The target is a PqqD family protein from Sphingomonas sp.

Target sequence: MPLLGRPGTTREGRNRMLALSSRVVRAHEPLSTEVHGETIMMDSQLGRYVNLDGVATAIWRELAEPIDVATLCDRLQARYAGDSETIRRDVLAFAAQLIENGLVRELD

Starting nanobody, numbered sequentially along its chain: QVQLQESGGGLVQAGGSLRLSCAASGSISGGYPLTWYRQAPGKQREWVATMSSPRLIYYASSVEGRFTLSRDNAKNTVYLQMNSLKPEDTAVYYCNLEDDDDDYWGQGTQVTVSS

All structures and binding outcomes here are computed predictions, not measurements.

## Mutant 1: histidine at 56

The variant with histidine in place of Leu56, in the binder's CDR2, is predicted to be affinity-lowering. Neither it nor the starting nanobody can be placed reliably on the target, so contacts cannot say why. The start remains the working design.

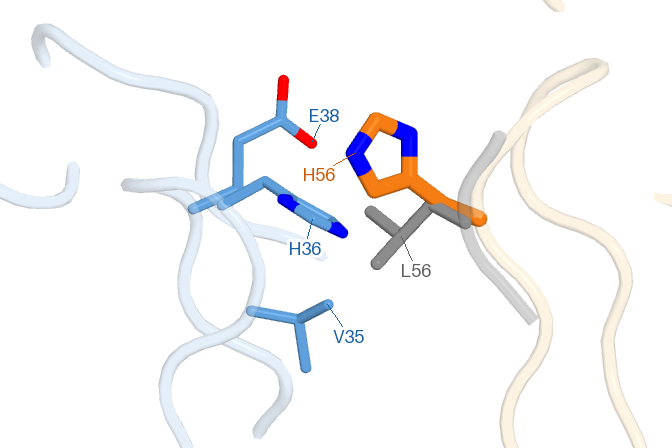
Histidine (orange) in place of Leu56 (gray), with target Val35, His36 and Glu38 (blue) and the old binder laid onto the new pose. Throughout, dashed lines are the polar contacts of just the one model drawn; a bond that most other predictions lack is treated as absent in the text.

## Mutant 2: tyrosine at 54

Tyrosine in place of Pro54 in the binder's CDR2 is expected to lower affinity for the target. The binding mode is still uncertain, leaving the loss unexplained, and proline stays.

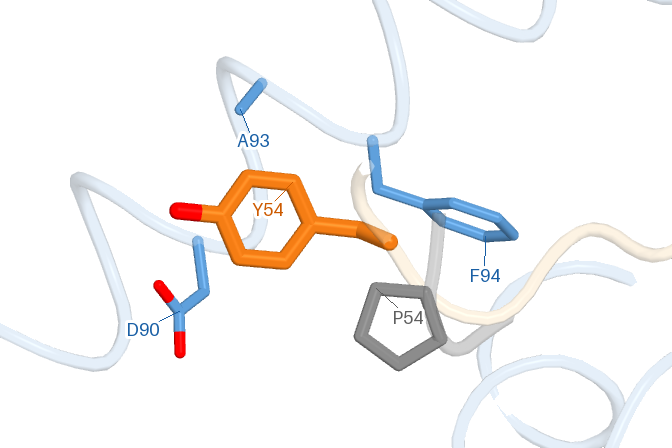
Tyrosine in place of Pro54, with target Asp90, Ala93 and Phe94 and the old binder overlaid on the new pose.

## Mutant 3: alanine at 57

Introduced into CDR2, alanine in place of Ile57 is a neutral change for predicted binding. The larger side chain may be dispensable, though there is no trustworthy pose to check. Isoleucine is retained.

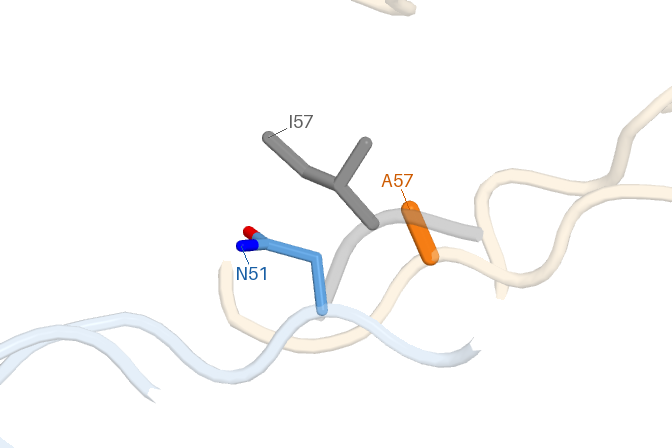
Alanine in place of Ile57, with target Asn51.

## Mutant 4: arginine at 56

In a word, the prediction for arginine in place of Leu56 is worse. The swap puts a charge at a hydrophobic CDR2 position, but the docking is too uncertain to interpret. Leucine stays.

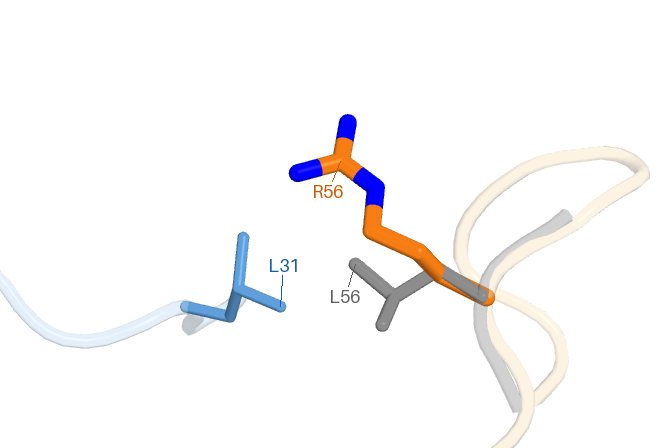
Arginine in place of Leu56, with target Leu31 and the old binder overlaid on the new pose.

## Mutant 5: tyrosine at 55

With tyrosine in place of Arg55 in CDR2, the binder is expected to underperform the working design. Again there are no dependable contacts to consult, and the starting sequence stands.

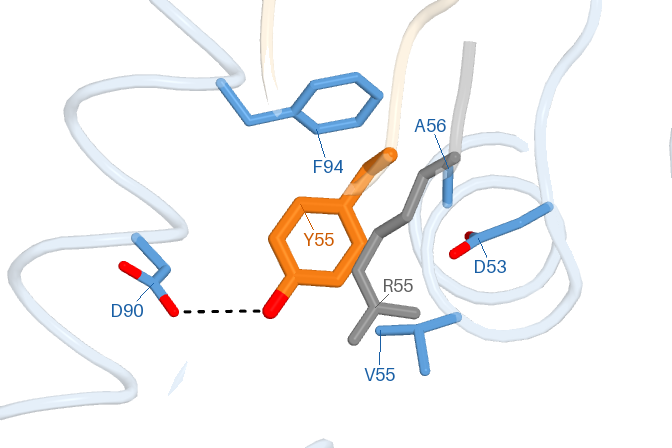
Tyrosine in place of Arg55, with target Asp53, Val55 and Phe94.

## Mutant 6: phenylalanine at 58

The variant with phenylalanine in place of Tyr58, in CDR2, is predicted to be strongly affinity-enhancing. A well-defined pose now appears, with the ring nestled against target Pro7, Arg48, Val50 and Asn101.

The swap removes only a hydroxyl. Burying a polar group costs its interactions with water, so this site plausibly prefers a plain hydrophobic ring. Phe58 enters the working design.

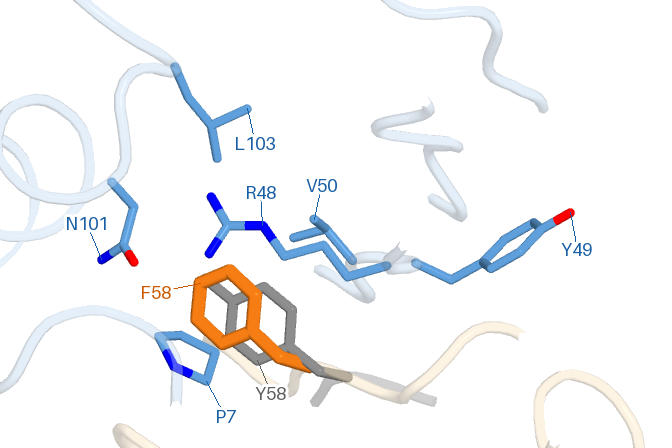
Phenylalanine in place of Tyr58, with target Pro7, Arg48, Val50 and Asn101.

## Mutant 7: histidine at 55

Histidine in place of Arg55 in the binder is expected to raise affinity. Arginine forms a salt bridge with target Asp53 and rests against that residue and target Val55. Histidine gives up the salt bridge and the valine contact, keeps the packing and backbone hydrogen bond with Asp53, and adds a hydrogen bond to its side chain.

A compact partner may suit this aspartate better than a long, flexible one that must be held still. His55 is carried forward alongside Phe58.

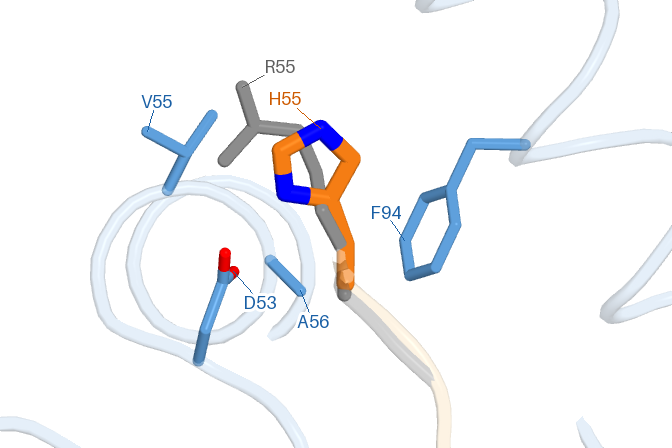
Histidine in place of Arg55, with target Asp53 and Val55.

## Mutant 8: threonine at 56

Introduced into this binder, threonine in place of Leu56 is a predicted setback for binding. Leucine lies against Phe94, Gln97 and Leu98 on a target helix, whereas threonine touches target Leu52 instead.

The shorter, more polar side chain probably leaves this largely hydrophobic patch poorly covered. New contacts elsewhere, with target Thr9, Arg11 and Val55, do not rescue the mutant, and leucine stays.

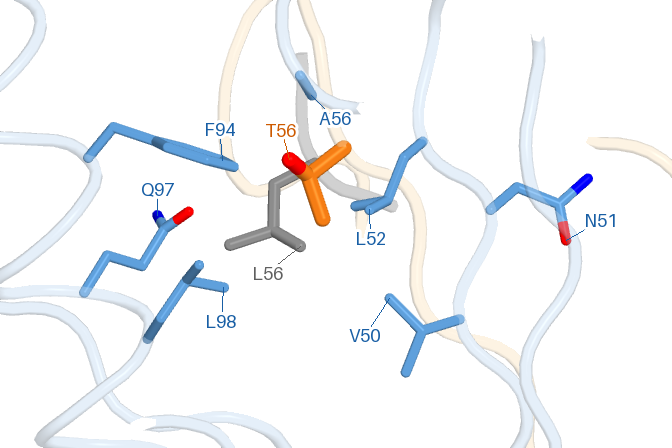
Threonine in place of Leu56, with target Leu52, Phe94, Gln97 and Leu98.

## Mutant 9: glutamine at 98

Summed up in a word, the forecast for glutamine in place of Glu98, in CDR3, is neutral. A salt bridge to target Arg6 gives way to a glancing contact with target Thr9. Binder Tyr37 and Trp47 also lose packing near the target's N-terminus, while binder Phe58 reaches target Leu103.

The salt bridge may be worth little, or the changes may cancel. The working design keeps glutamate.

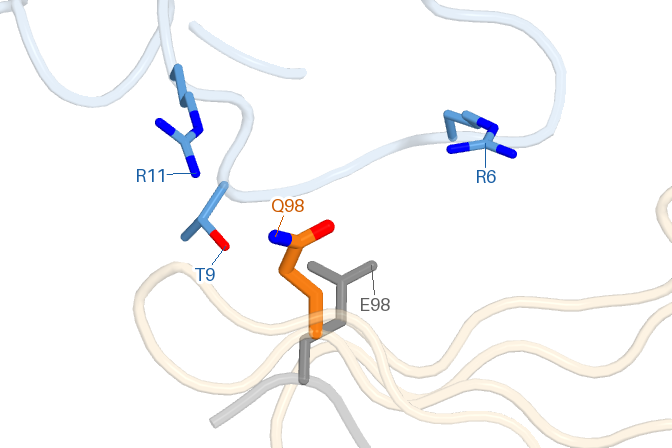
Glutamine in place of Glu98, with target Arg6, Thr9 and Arg11.

## Mutant 10: tyrosine at 53

As long as it carries tyrosine in place of Ser53, in CDR2, the binder is predicted to fall far behind the working design. Serine only grazes target Gln97, while tyrosine hydrogen-bonds to target Asp90 and leans on Ala93. The binder's framework also picks up contacts with target Pro2, but binder Ser52 loses its backbone hydrogen bond to Gln97.

The bulky ring may shift how the nanobody sits, though the contacts do not clearly explain so large a drop. Serine stays.

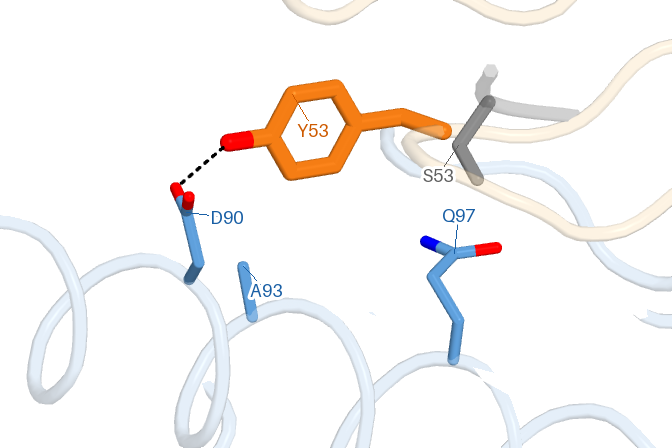
Tyrosine in place of Ser53, with target Asp90, Ala93 and Gln97.

## Mutant 11: threonine at 98

The variant with threonine in place of Glu98 is modelled as affinity-preserving. Like glutamine, threonine forfeits the salt bridge to target Arg6 and just brushes Thr9, while some CDR2 contacts rearrange. Two neutral swaps suggest that this charge is not essential. With no gain, Glu98 remains.

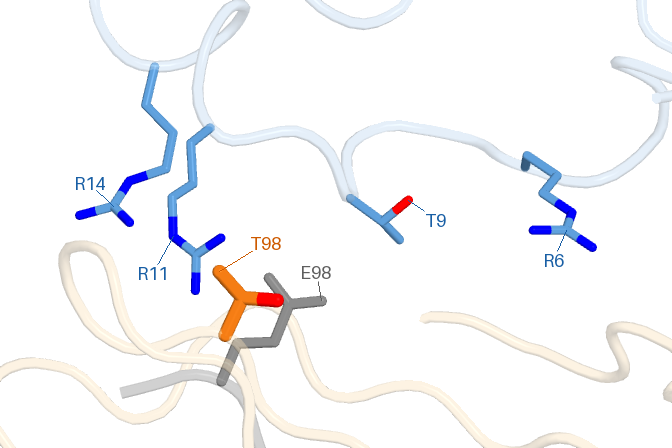
Threonine in place of Glu98, with target Arg6, Thr9 and Arg11.

## Mutant 12: phenylalanine at 56

Phenylalanine in place of Leu56 in the binder is expected to lower affinity sharply. The ring keeps leucine's target partners, Phe94, Gln97 and Leu98, and adds Val50, Leu52 and Leu103.

Touching more residues need not mean fitting better: a rigid ring may crowd a space that branched leucine fills comfortably. The swap is dropped.

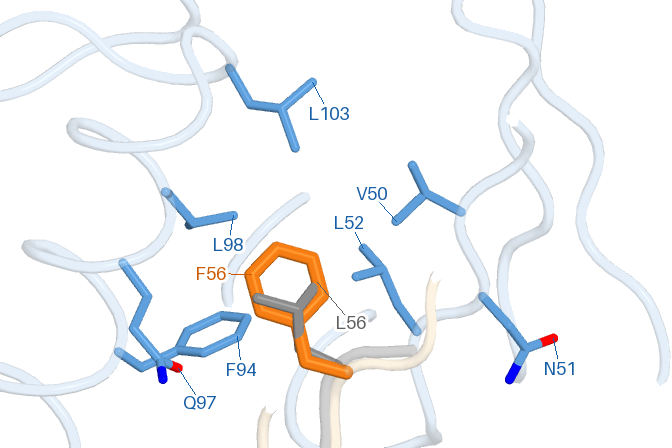
Phenylalanine in place of Leu56, with target Val50, Leu52, Phe94 and Leu98.

## Mutant 13: tyrosine at 56

Introduced into this binder, tyrosine in place of Leu56 is a major setback for computed binding. It meets target Leu52, Phe94 and Gln97 but no longer Leu98, and binder Ser52 loses its backbone hydrogen bond to Gln97. This supports the inference that aromatic rings are too bulky here, and leucine is kept.

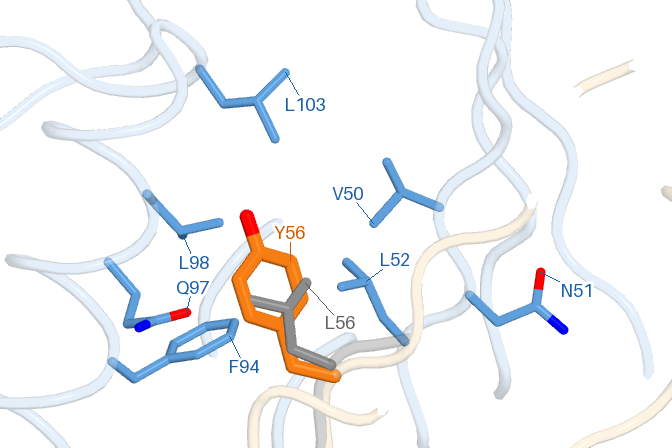
Tyrosine in place of Leu56, with target Leu52, Phe94, Gln97 and Leu98.

## Mutant 14: glutamate at 58

The one-word prediction for glutamate in place of Phe58 is worse. Glutamate forms a salt bridge with target Arg48 and still touches Val50, but loses the ring's contacts with Pro7 and Asn101. Binder Tyr37 also trades target Leu3 and Arg6 for the backbone of Leu4.

The charge pair apparently cannot repay the lost packing, so Phe58 stays.

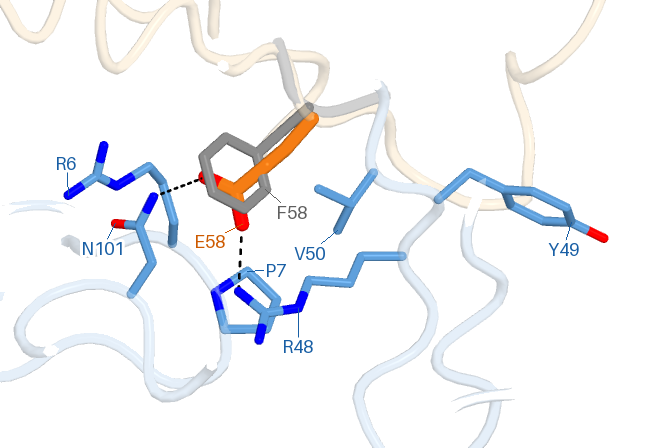
Glutamate in place of Phe58, with target Pro7, Arg48, Val50 and Asn101.

## Mutant 15: valine at 57

With valine in place of Ile57, the binder is expected to track the working design closely. Both residues make the same backbone-to-backbone hydrogen bond with Asn51 on a target strand. A main-chain role would explain why both valine and, earlier, alanine are tolerated. Isoleucine remains.

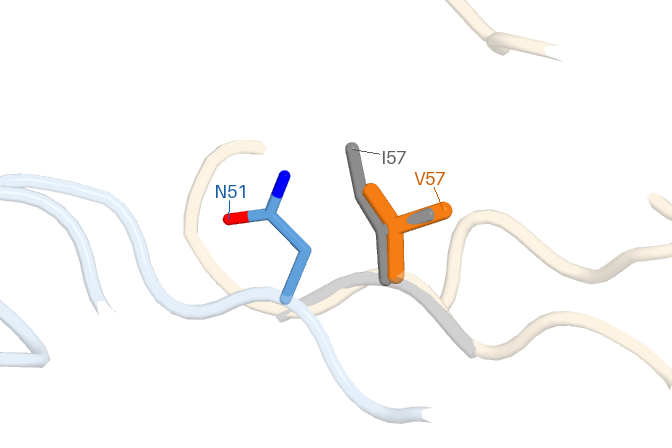
Valine in place of Ile57, with target Asn51.

## Mutant 16: tyrosine at 55 again

The variant with tyrosine in place of His55 is computed to be affinity-lowering. Tyrosine preserves the backbone bond and packing with target Asp53 and reaches target Phe94, but lacks histidine's hydrogen bond to the aspartate side chain.

Tyrosine also trails arginine here, which suggests that engaging the carboxylate matters more than extra packing. His55 stays.

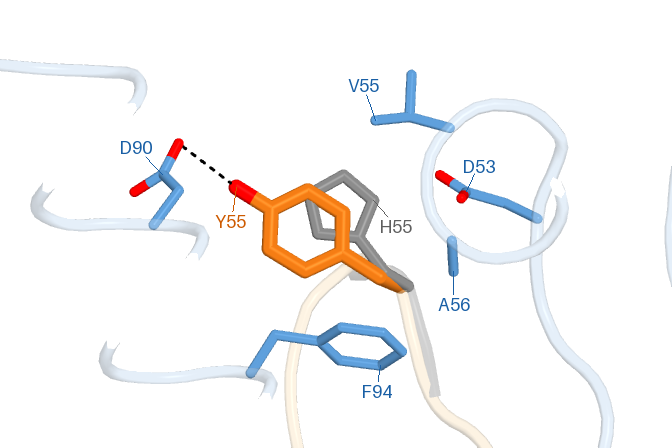
Tyrosine in place of His55, with target Asp53 and Phe94.

## Mutant 17: tyrosine at 58

Tyrosine in place of Phe58, restoring the binder's original residue, is expected to lower affinity greatly. It gains a hydrogen bond to target Asn101 and still lies against Arg48 and Val50, but loses Pro7. Binder Leu56 also loses touch with target Gln97.

The reversal mirrors mutant 6 and suggests that the hydroxyl disturbs the ring's seating even when it finds a partner. Phenylalanine is retained.

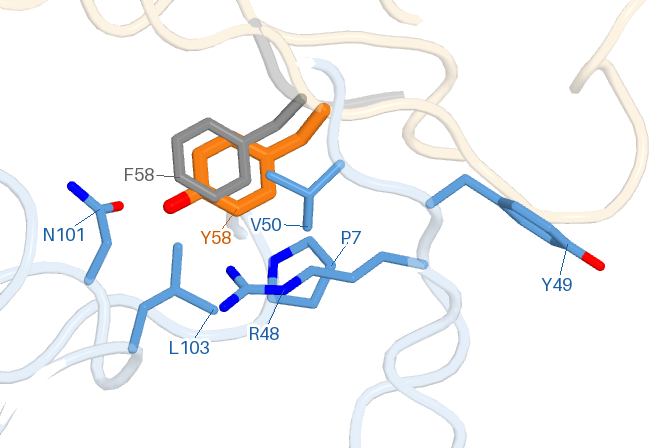
Tyrosine in place of Phe58, with target Pro7, Arg48, Val50 and Asn101.

## Mutant 18: tyrosine at 52

Introduced into CDR2, tyrosine in place of Ser52 is a predicted improvement for binding. Serine offers a backbone hydrogen bond to target Gln97. Tyrosine instead lies against Gln97 and hydrogen-bonds to target Asn101, while binder Phe58 gains contact with target Leu103.

These polar helix residues seem to leave room for a ring and offer a use for its hydroxyl. Tyr52 joins the working design.

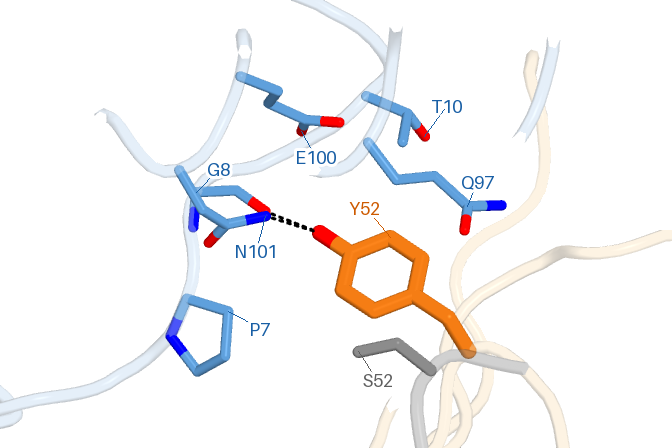
Tyrosine in place of Ser52, with target Gln97, Glu100 and Asn101.

## The resulting design

The best design overall carries tyrosine in place of Ser52, histidine in place of Arg55 and phenylalanine in place of Tyr58. It has a confidently modelled interface and is predicted to bind far better than the start.

Final sequence: QVQLQESGGGLVQAGGSLRLSCAASGSISGGYPLTWYRQAPGKQREWVATMYSPHLIFYASSVEGRFTLSRDNAKNTVYLQMNSLKPEDTAVYYCNLEDDDDDYWGQGTQVTVSS

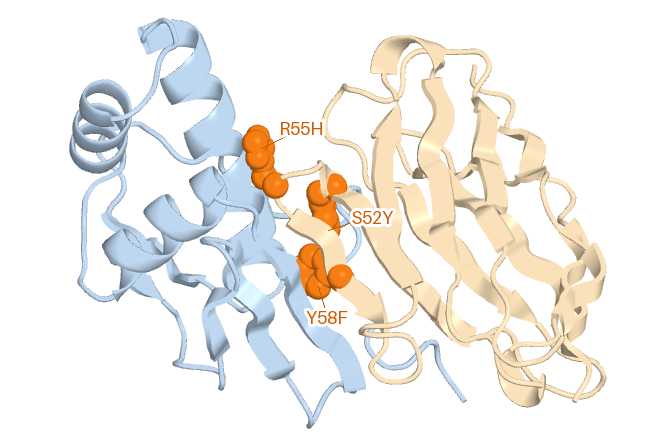
The final complex, with the target pale blue, the binder pale orange and the side chains that differ from the start as orange spheres.

## What this target wants

The predictions favor an interface built around CDR2. Binder His55, Ile57, Tyr59 and framework Ser61 pair backbone to backbone with target Asp53, Asn51, Tyr49 and Gly47, respectively. Framework Tyr37 and Trp47 hold the target's N-terminal loop, though no swap tests them. In CDR3, Glu98 and Asp103 form salt bridges with target Arg6 and Arg11.

Among the binder's side chains, the predictions favor phenylalanine at 58 for hydrophobic packing, a medium-sized aliphatic leucine at 56 against target Phe94 and Leu98, a compact hydrogen-bonding histidine at 55 for target Asp53, and tyrosine at 52 for target Gln97 and Asn101. Binder positions 57 and 98 tolerate the swaps tried.

They disfavor a hydroxyl or negative charge at 58, aromatic or polar residues at 56, and tyrosine at 53 or 55, as well as at 54, where no reliable pose backs the result. Extra contacts alone are a poor guide here, since several of the largest predicted losses come with new ones.